# Designing a nanobody against a Dabb family protein

Our target was a Dabb family protein from Actinomycetes.

Target sequence: MLRHIVLVKSDHPEVEKVLNDLPSLIGQVPGLVEVTVAQDHGSMNRGYDRLFILDFDGPDSLAGWDVHPVHTPIRDTLLALAELIVFDIEAGGDLRQSTPGATHGATEV

Starting nanobody, numbered sequentially along the chain: QVQLQESGGGLVQAGGSLRLSCAASGSTISTHAMTWYRQAPGKQREWVATMFVAIGSYYASSVEGRFTLSRDNAKNTVYLQMNSLKPEDTAVYYCNLVKGGNQYWGQGTQVTVSS

Predicted structure:
């Protein structure tokens, strides 16, 4: 599974409207399996205080997103009105560590 | 809480038209994308069309040029105008709204297109 992660820096109200449209891509973009839109609550973001994550079931689906008709107005609006930092990662290949047998509730904030 | 109610379905001959309505309560539709899906018996639910807030309206290739989305913000209602209907358009049509990480669905309205 591939995670397409975009950090967003903008105070333009049209950017916020685009971000609010993103969850509705589910069901119309082939192989898009999850959409996350979030606010950073930290102080180290250098103005990139919004992010979104598009989770794809594989590289073919991510490539299909790149040419999908709905992608163009999203990309064009964001590039015109925001600064972006873009990551693409493999969710299953990342280094990670969990506390054995414990829940993550107390440490997930 | 958000509730959606579809209406306007019925029986129509091929080549005919219907206008579906999706009335919303518990949320303002002007600030959320509104989507239509359809499901024929024994088939998976299929995306039909989405009216986005910022980026316009988009249609499945099977309905492009025949179906049109519109919105009446005063009535908090989205419409799907379906023209040049085909037997393949026969399905239960559902409207959908995504808010706060949750999907909200109507109960659906039956559309039957006879040949």
């Amino acid at each position: 599974m591939l995670r397409h992660i975009v950090l967003v820096k903008s105070d333009h109200p049209e950017v916020e409207k685009v971000l609010n449209d993103l969850p509705s891509l589910i069901g119309q973009v082939p192989g898009l399996v999850e959409v996350t839109v979030a606010q950073d609550h930290g102080s180290m973001n250098r103005g990139y205080d919004r992010l979104f994550i598009l989770d794809f079931d594989g590289p073919d689906s991510l490539a299909g997103w790149d040419v999908h008709p709905v992608h163009t107005p999203i990309r064009d609006t964001l590039l015109a009105l925001a600064e972006l930092i873009v990551f693409d990662i493999e969710a299953g290949g990342d280094l990670r560590q969990s506390t054995p047998g414990a829940t993550h509730g107390a440490t997930e904030v | 809480q958000v509730q959606l109610q579809e209406s306007g379905g019925g029986l129509v001959q091929a080549g005919g038209s219907l206008r579906l309505s999706c009335a919303a309560s518990g949320s303002t539709i002007s600030t959320h994308a509104m989507t239509w899906y359809r499901q024929a018996p024994g088939k998976q639910r299929e995306w039909v069309a989405t009216m986005f807030v910022a980026i316009g309206s988009y249609y499945a290739s099977s309905v492009e040029g025949r179906f049109t989305l519109s919105r009446d913000n005063a009535k908090n209602t989205v419409y799907l105008q379906m023209n040049s209907l085909k037997p393949e358009d026969t399905a239960v049509y559902y409207c959908n709204l995504v808010k706060g990480g949750n999907q909200y669905w109507g109960q659906g309205t039956q559309v039957t297109v006879s040949s």

Every structure and binding outcome here came from computation, and none was measured.

## 1. Positions 52 and 55

We began in the binder's CDR2, with F to L at position 52 and I to K at position 55. F52 had rested against the target's D21, S24, L25, Q28 and V70, and I55 against its P73 and I74.

Owing to these mutations, the predicted complex weakened sharply, and the starting design remained the incumbent. No reliable pose emerged. Shrinking a central side chain could have done that, as could placing a charge on a nonpolar patch.

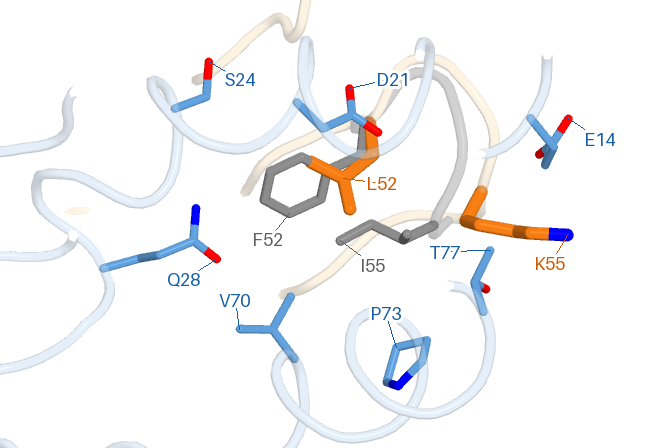
F52L and I55K laid onto the earlier pose near target D21, S24, Q28, V70 and P73, with old side chains gray, new ones orange and target residues blue. The close-ups each come from a single predicted structure, whose polar contacts are dashed; the description keeps to bonds found in a majority of the models.

## 2. Positions 33 and 53

Next came A to S at position 33, in CDR1, and V to P at position 53. A33 had grazed the target's D21 and S24, while V53 lay against target K17 and hydrogen-bonded through its backbone to D21.

This candidate's predicted binding fell far below the incumbent's, with no dependable placement. Proline was my suspect, since it restricts the backbone and has no amide hydrogen to donate.

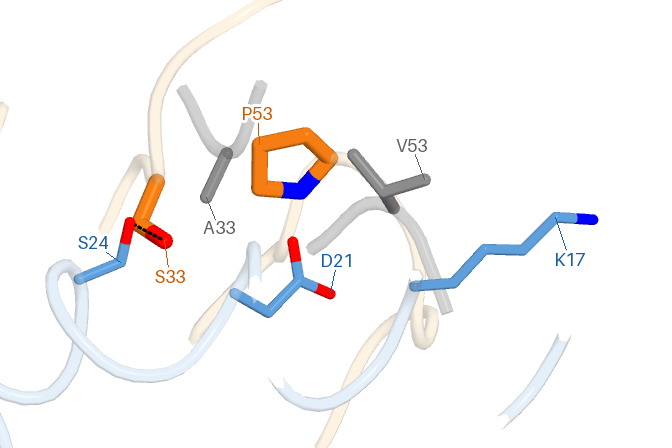
A33S and V53P beside target K17, D21 and S24.

## 3. Positions 33 and 52

Here we had A to L at position 33 and F to P at position 52, replacing the alanine near target D21 and S24 and the ring reaching from D21 to V70.

The pair likely made a much looser binder, one that could not be placed with confidence. Leucine may have crowded the target, or proline may have distorted CDR2 while removing its broad contact.

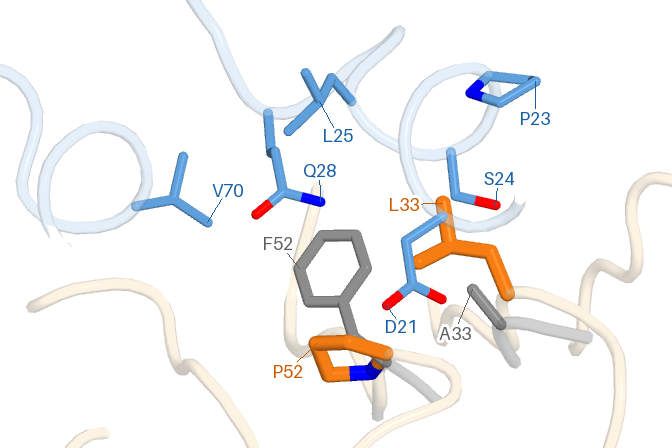
A33L and F52P laid onto the earlier pose near target D21, S24, L25, Q28 and V70.

## 4. Positions 52 and 54

F to P at position 52 returned, now with A to T at position 54. Next to the F52 ring, A54 had nestled against the target's K17 and V18, its backbone hydrogen-bonded to D21.

After these mutations, the binder showed a large loss in predicted affinity and no credible pose. Losing the ring could have been enough, so we learned little about threonine.

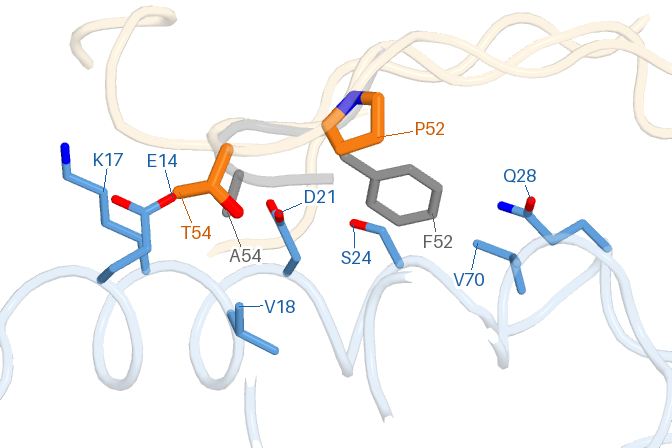
F52P and A54T laid onto the earlier pose near target K17, V18, D21, S24 and Q28.

## 5. Positions 57 and 103

This candidate carried S to T at position 57, in CDR2, and Q to H at position 103, in CDR3. Neither original residue had touched the target consistently.

It showed greatly improved predicted binding and became the incumbent, so both mutations were carried forward. H103 brushed the target's P23, T57 made no lasting contact, and the binder's I55 now leaned on target D21. Such modest changes hardly explained the gain. Threonine's branched side chain may have steadied CDR2, but neither mutation was tested alone.

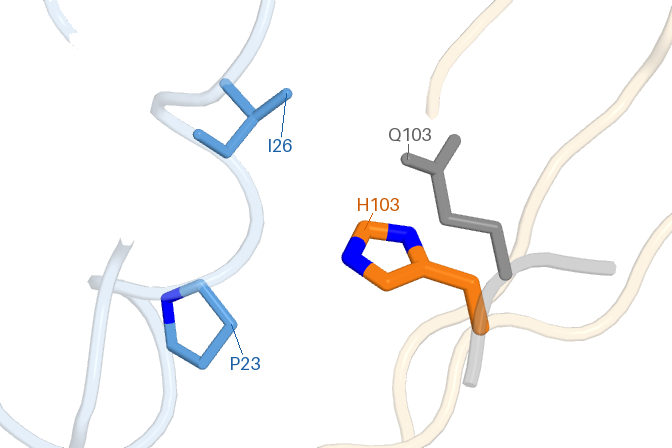
Q103H beside target P23 and I26.

## 6. Positions 35 and 55

Then came T to Y at position 35, in CDR1, and I to Y at position 55. T35 had skimmed the target's S24. In the incumbent, I55 touched target V18, D21, V70, P73 and I74, with a backbone hydrogen bond to D21.

Owing to the two tyrosines, the modelled complex weakened severely and lost any convincing pose. Either ring may have been too bulky for its place.

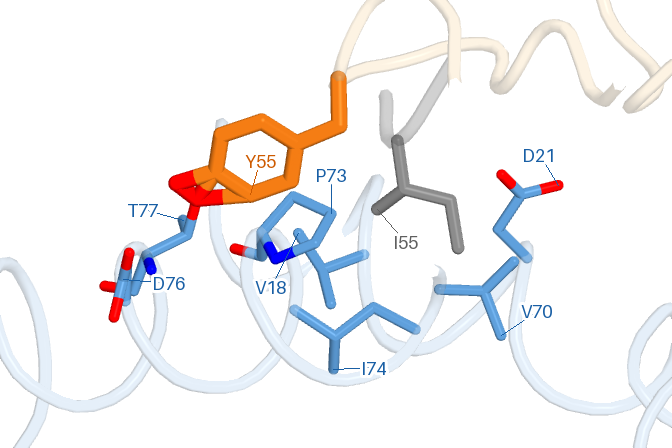
I55Y among target V18, D21, V70, P73 and I74.

## 7. Positions 58 and 101

We moved to Y to M at position 58, in CDR2, and G to N at position 101, in CDR3. Y58 had lain on the target's P69 and V70, and G101 had just reached its P23.

Predicted binding roughly paralleled that of the incumbent, which stayed. M58 kept only V70, and the binder's I55 let go of target D21 and V70. Meanwhile, N101 hydrogen-bonded to the backbone of target V37, and H103 to that of target P23. Those bonds may have offset the lost packing.

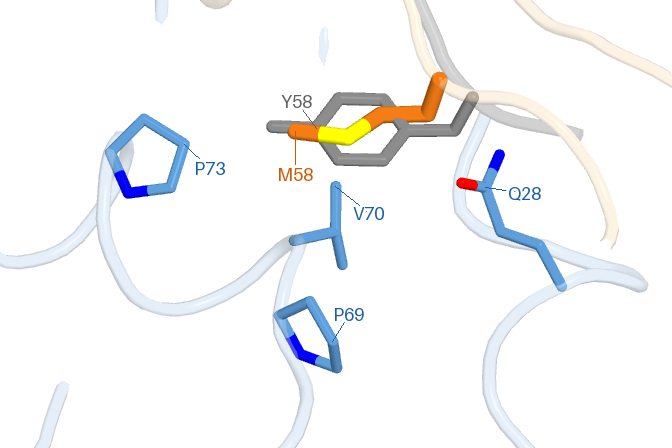
Y58M near target P69, V70 and P73.

## 8. Positions 52 and 58

Now consider F to L at position 52 with Y to F at position 58. Both original rings had touched the target's V70, with F52 also covering the surface around its S24.

These mutations likely made the binder far looser than the incumbent, and no trustworthy pose appeared. Position 58 lost only a hydroxyl, so I suspected the leucine, which had also featured in the first candidate and probably could not cover the same surface.

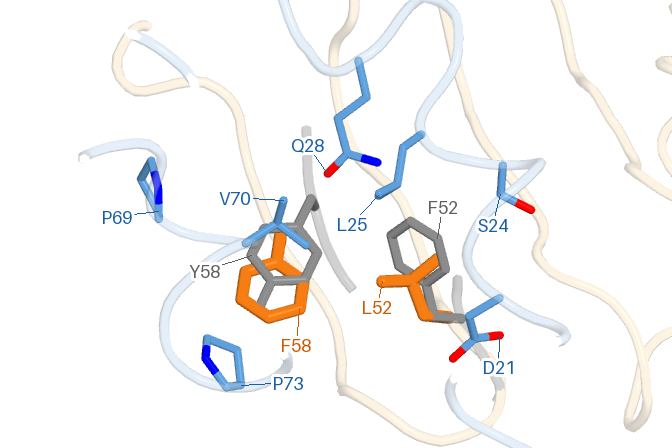
F52L and Y58F near target D21, S24, Q28, P69 and V70.

## 9. Positions 33 and 58

We then saw A to F at position 33, again with Y to F at position 58. A33 had sat at the edge of target D21 and S24, and Y58 over target P69 and V70.

After this pair, predicted affinity dropped steeply, and the binder had no reliable placement. Like leucine before it, phenylalanine may have overfilled position 33, although the missing hydroxyl at 58 could not be cleared of blame.

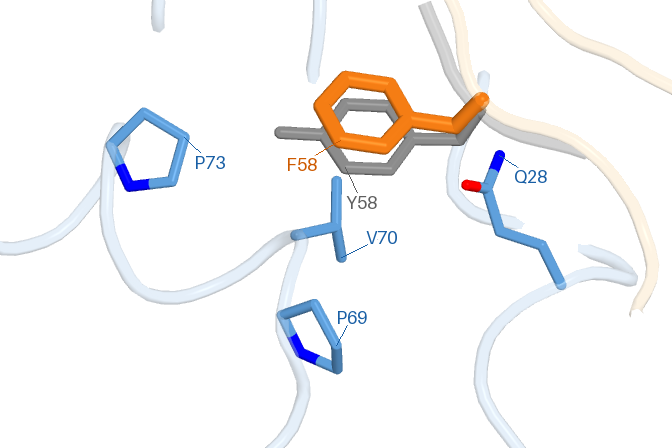
Y58F laid onto the earlier pose near target P69, V70 and P73.

## 10. Positions 35 and 58

The next mutations were T to V at position 35, which had lightly touched target S24, and Y to E at position 58, which had covered target P69 and V70.

This candidate showed reduced predicted binding. V35 met the target's Q28, and E58 its V70 and P73. The binder's framework residue W47 left target G27, gaining H68 and a hydrogen bond to Q28, while F52 lost target S24 and Q28. I inferred that the interface had shifted at F52's expense, and that a charge suited the nonpolar patch poorly.

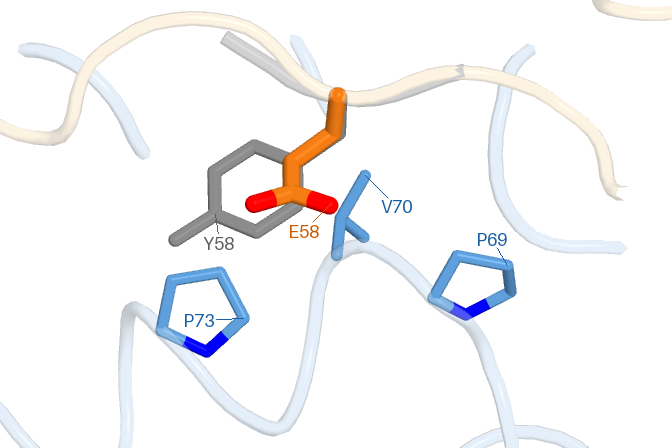
Y58E near target P69, V70 and P73, with the old binder laid onto the new pose.

## 11. Positions 52 and 58

Back at the two rings flanking target V70, we had F to V at position 52 and Y to F at position 58.

Owing to these mutations, the computed complex weakened drastically, leaving no believable pose. Valine was probably too short to span the target from D21 to V70, though Y58F again clouded the reading.

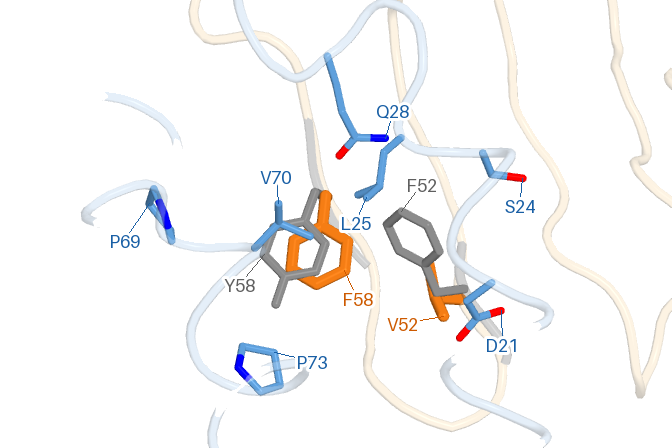
F52V and Y58F laid onto the earlier pose near target D21, S24, Q28, P69 and V70.

## 12. Positions 53 and 58

This candidate combined V to E at position 53 with Y to L at position 58. V53 had engaged the target's K17 and D21, and Y58 its P69 and V70.

Its predicted binding badly underperformed the incumbent's. E53 kept valine's contacts but brought a negative charge close to target D21, so repulsion was a plausible cause. L58 held only V70, and the binder's F52 again slipped off target S24 and Q28.

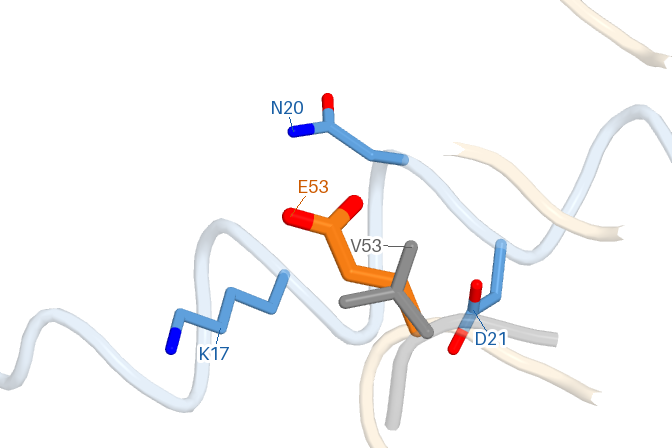
V53E beside target K17, N20 and D21.

## 13. Positions 52 and 58

Y to L at position 58 reappeared with F to D at position 52, removing both rings from the surface around target V70.

The pair likely made a far looser binder, with no settled pose. Because L58 had allowed a pose in the previous candidate, aspartate looked the likelier culprit. It put a short acid where a ring had met the target's L25, V70 and acidic D21.

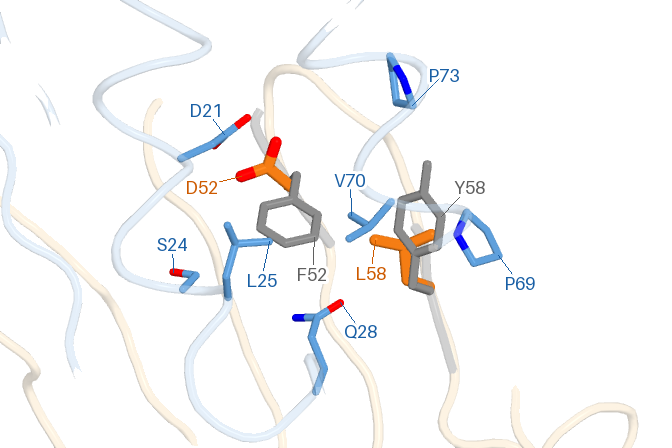
F52D and Y58L laid onto the earlier pose near target D21, L25, Q28, P69 and V70.

## 14. Positions 33 and 34

In CDR1 we had A to S at position 33 and M to V at position 34. A33 had only grazed target D21 and S24, and M34 had made no consistent contact.

After these mutations, the binder gained predicted affinity and became the incumbent, carrying both forward. S33 hydrogen-bonded to target S24, while V34 stayed off the interface. The binder's H103 bonded to the backbone of target P23, and I55 lost target V70. Serine plausibly supplied a polar partner with little added bulk, though V34 may have helped indirectly. This also strengthened the case against proline in the second candidate.

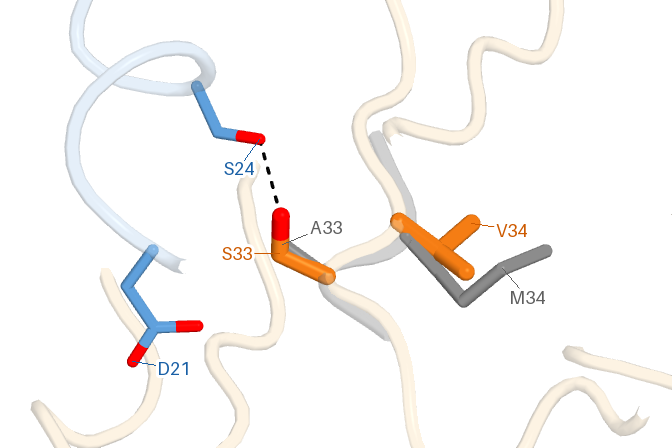
A33S and M34V, with target D21 and S24.

## 15. Positions 54 and 98

Next were A to G at position 54 and V to L at position 98, in CDR3. A54 had fitted against the target's K17 and V18, and V98 against its P23 and S24.

The candidate showed greatly reduced predicted binding. G54 kept the backbone bond to target D21 but lost K17 and V18, whereas L98 retained valine's partners. The binder's S33 switched from target S24 to D21, and F52 lost target Q28. Removing alanine's methyl may have cost packing and loosened the loop, though the larger leucine could also have nudged the pose.

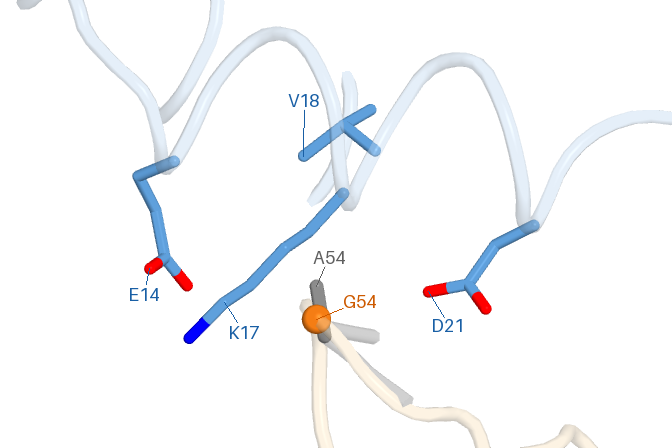
A54G near target K17, V18 and D21.

## 16. Positions 101 and 102

Within CDR3 came G to A at position 101 and N to V at position 102. G101 had brushed the target's P23, and N102 had no regular partner.

Owing to these mutations, the predicted complex weakened markedly. Yet A101 rested on P23 and V102 stayed clear of the target, so contacts did not explain the loss. Glycine and asparagine readily adopt turn conformations that alanine and valine disfavor, so the loop may have been strained.

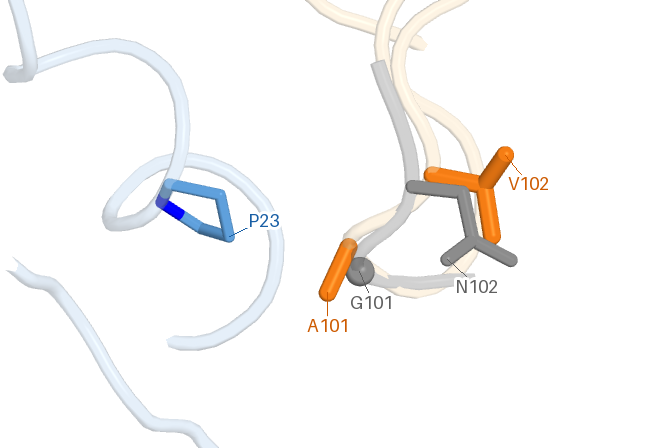
G101A and N102V, with target P23.

## 17. Positions 28 and 101

Here T to A at position 28, in the binder's CDR1, accompanied G to A at position 101. T28 had no sustained contact, and G101 had lain at the fringe of target P23.

This candidate's predicted binding trailed the incumbent's by a wide margin. Neither alanine held the target. The binder's H103 lost its bond to target P23, although S33 gained one to D21 and I55 added target V18 and V70. Two losses with A101, against parity with N101, fitted the idea of a sensitive turn, but none of these mutations stood alone.

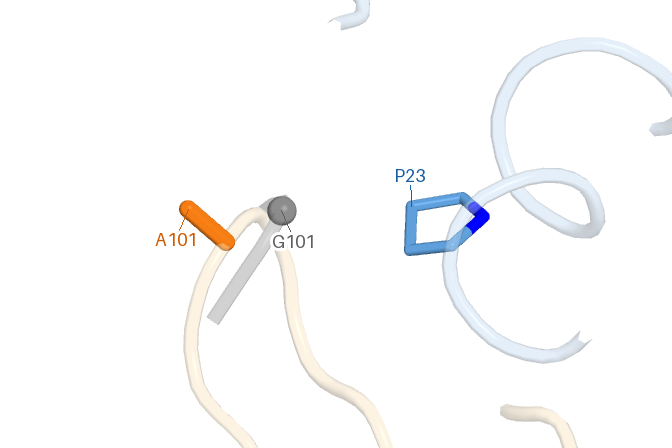
G101A beside target P23.

## What this target wanted

The best design was candidate 14, carrying A33S, M34V, S57T and Q103H. It had a confidently modelled interface and was predicted to bind far better than the start.

Its sequence: QVQLQESGGGLVQAGGSLRLSCAASGSTISTHSVTWYRQAPGKQREWVATMFVAIGTYYASSVEGRFTLSRDNAKNTVYLQMNSLKPEDTAVYYCNLVKGGNHYWGQGTQVTVSS

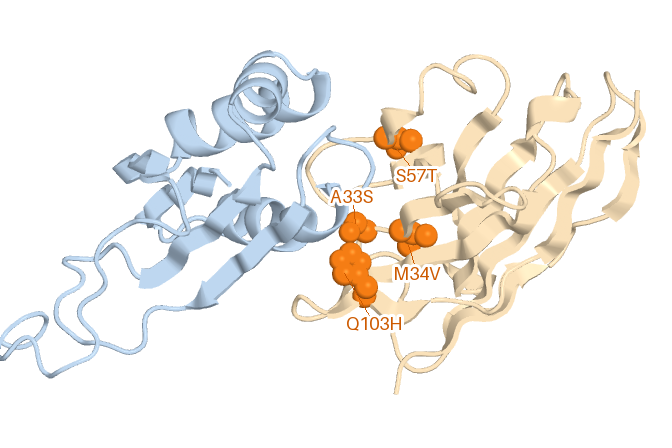
The final complex, with the target pale blue, the binder pale orange and side chains that differ from the start as orange spheres.

So what did the predictions favor? Above all, they favored preserving the binder's CDR2 core: aromatic F52 across target D21, S24, L25, Q28 and V70, uncharged V53 on K17, small A54 on K17 and V18, and aliphatic I55 on P73 and I74. The backbones of binder residues 53 to 55 all hydrogen-bonded to target D21. Position 58 seemed to prefer a large uncharged side chain over target V70, with methionine tolerated.

Around that core, the binder's Y37 hydrogen-bonded to the backbone of target I26 and T50 to target Q28, while W47 covered target G27 and Q28. None of those three was varied. The predictions also favored a small hydrogen-bonding serine at 33 facing target S24, and compact V98 and polar H103 by target P23, together with the noncontacting V34 and T57.

They argued against replacing F52, putting proline or acids into CDR2, adding bulk at 33 or 35, using lysine or tyrosine at 55, and placing glycine at 54 or alanine at 101. Because every mutation came with a partner, each of these preferences remained an inference.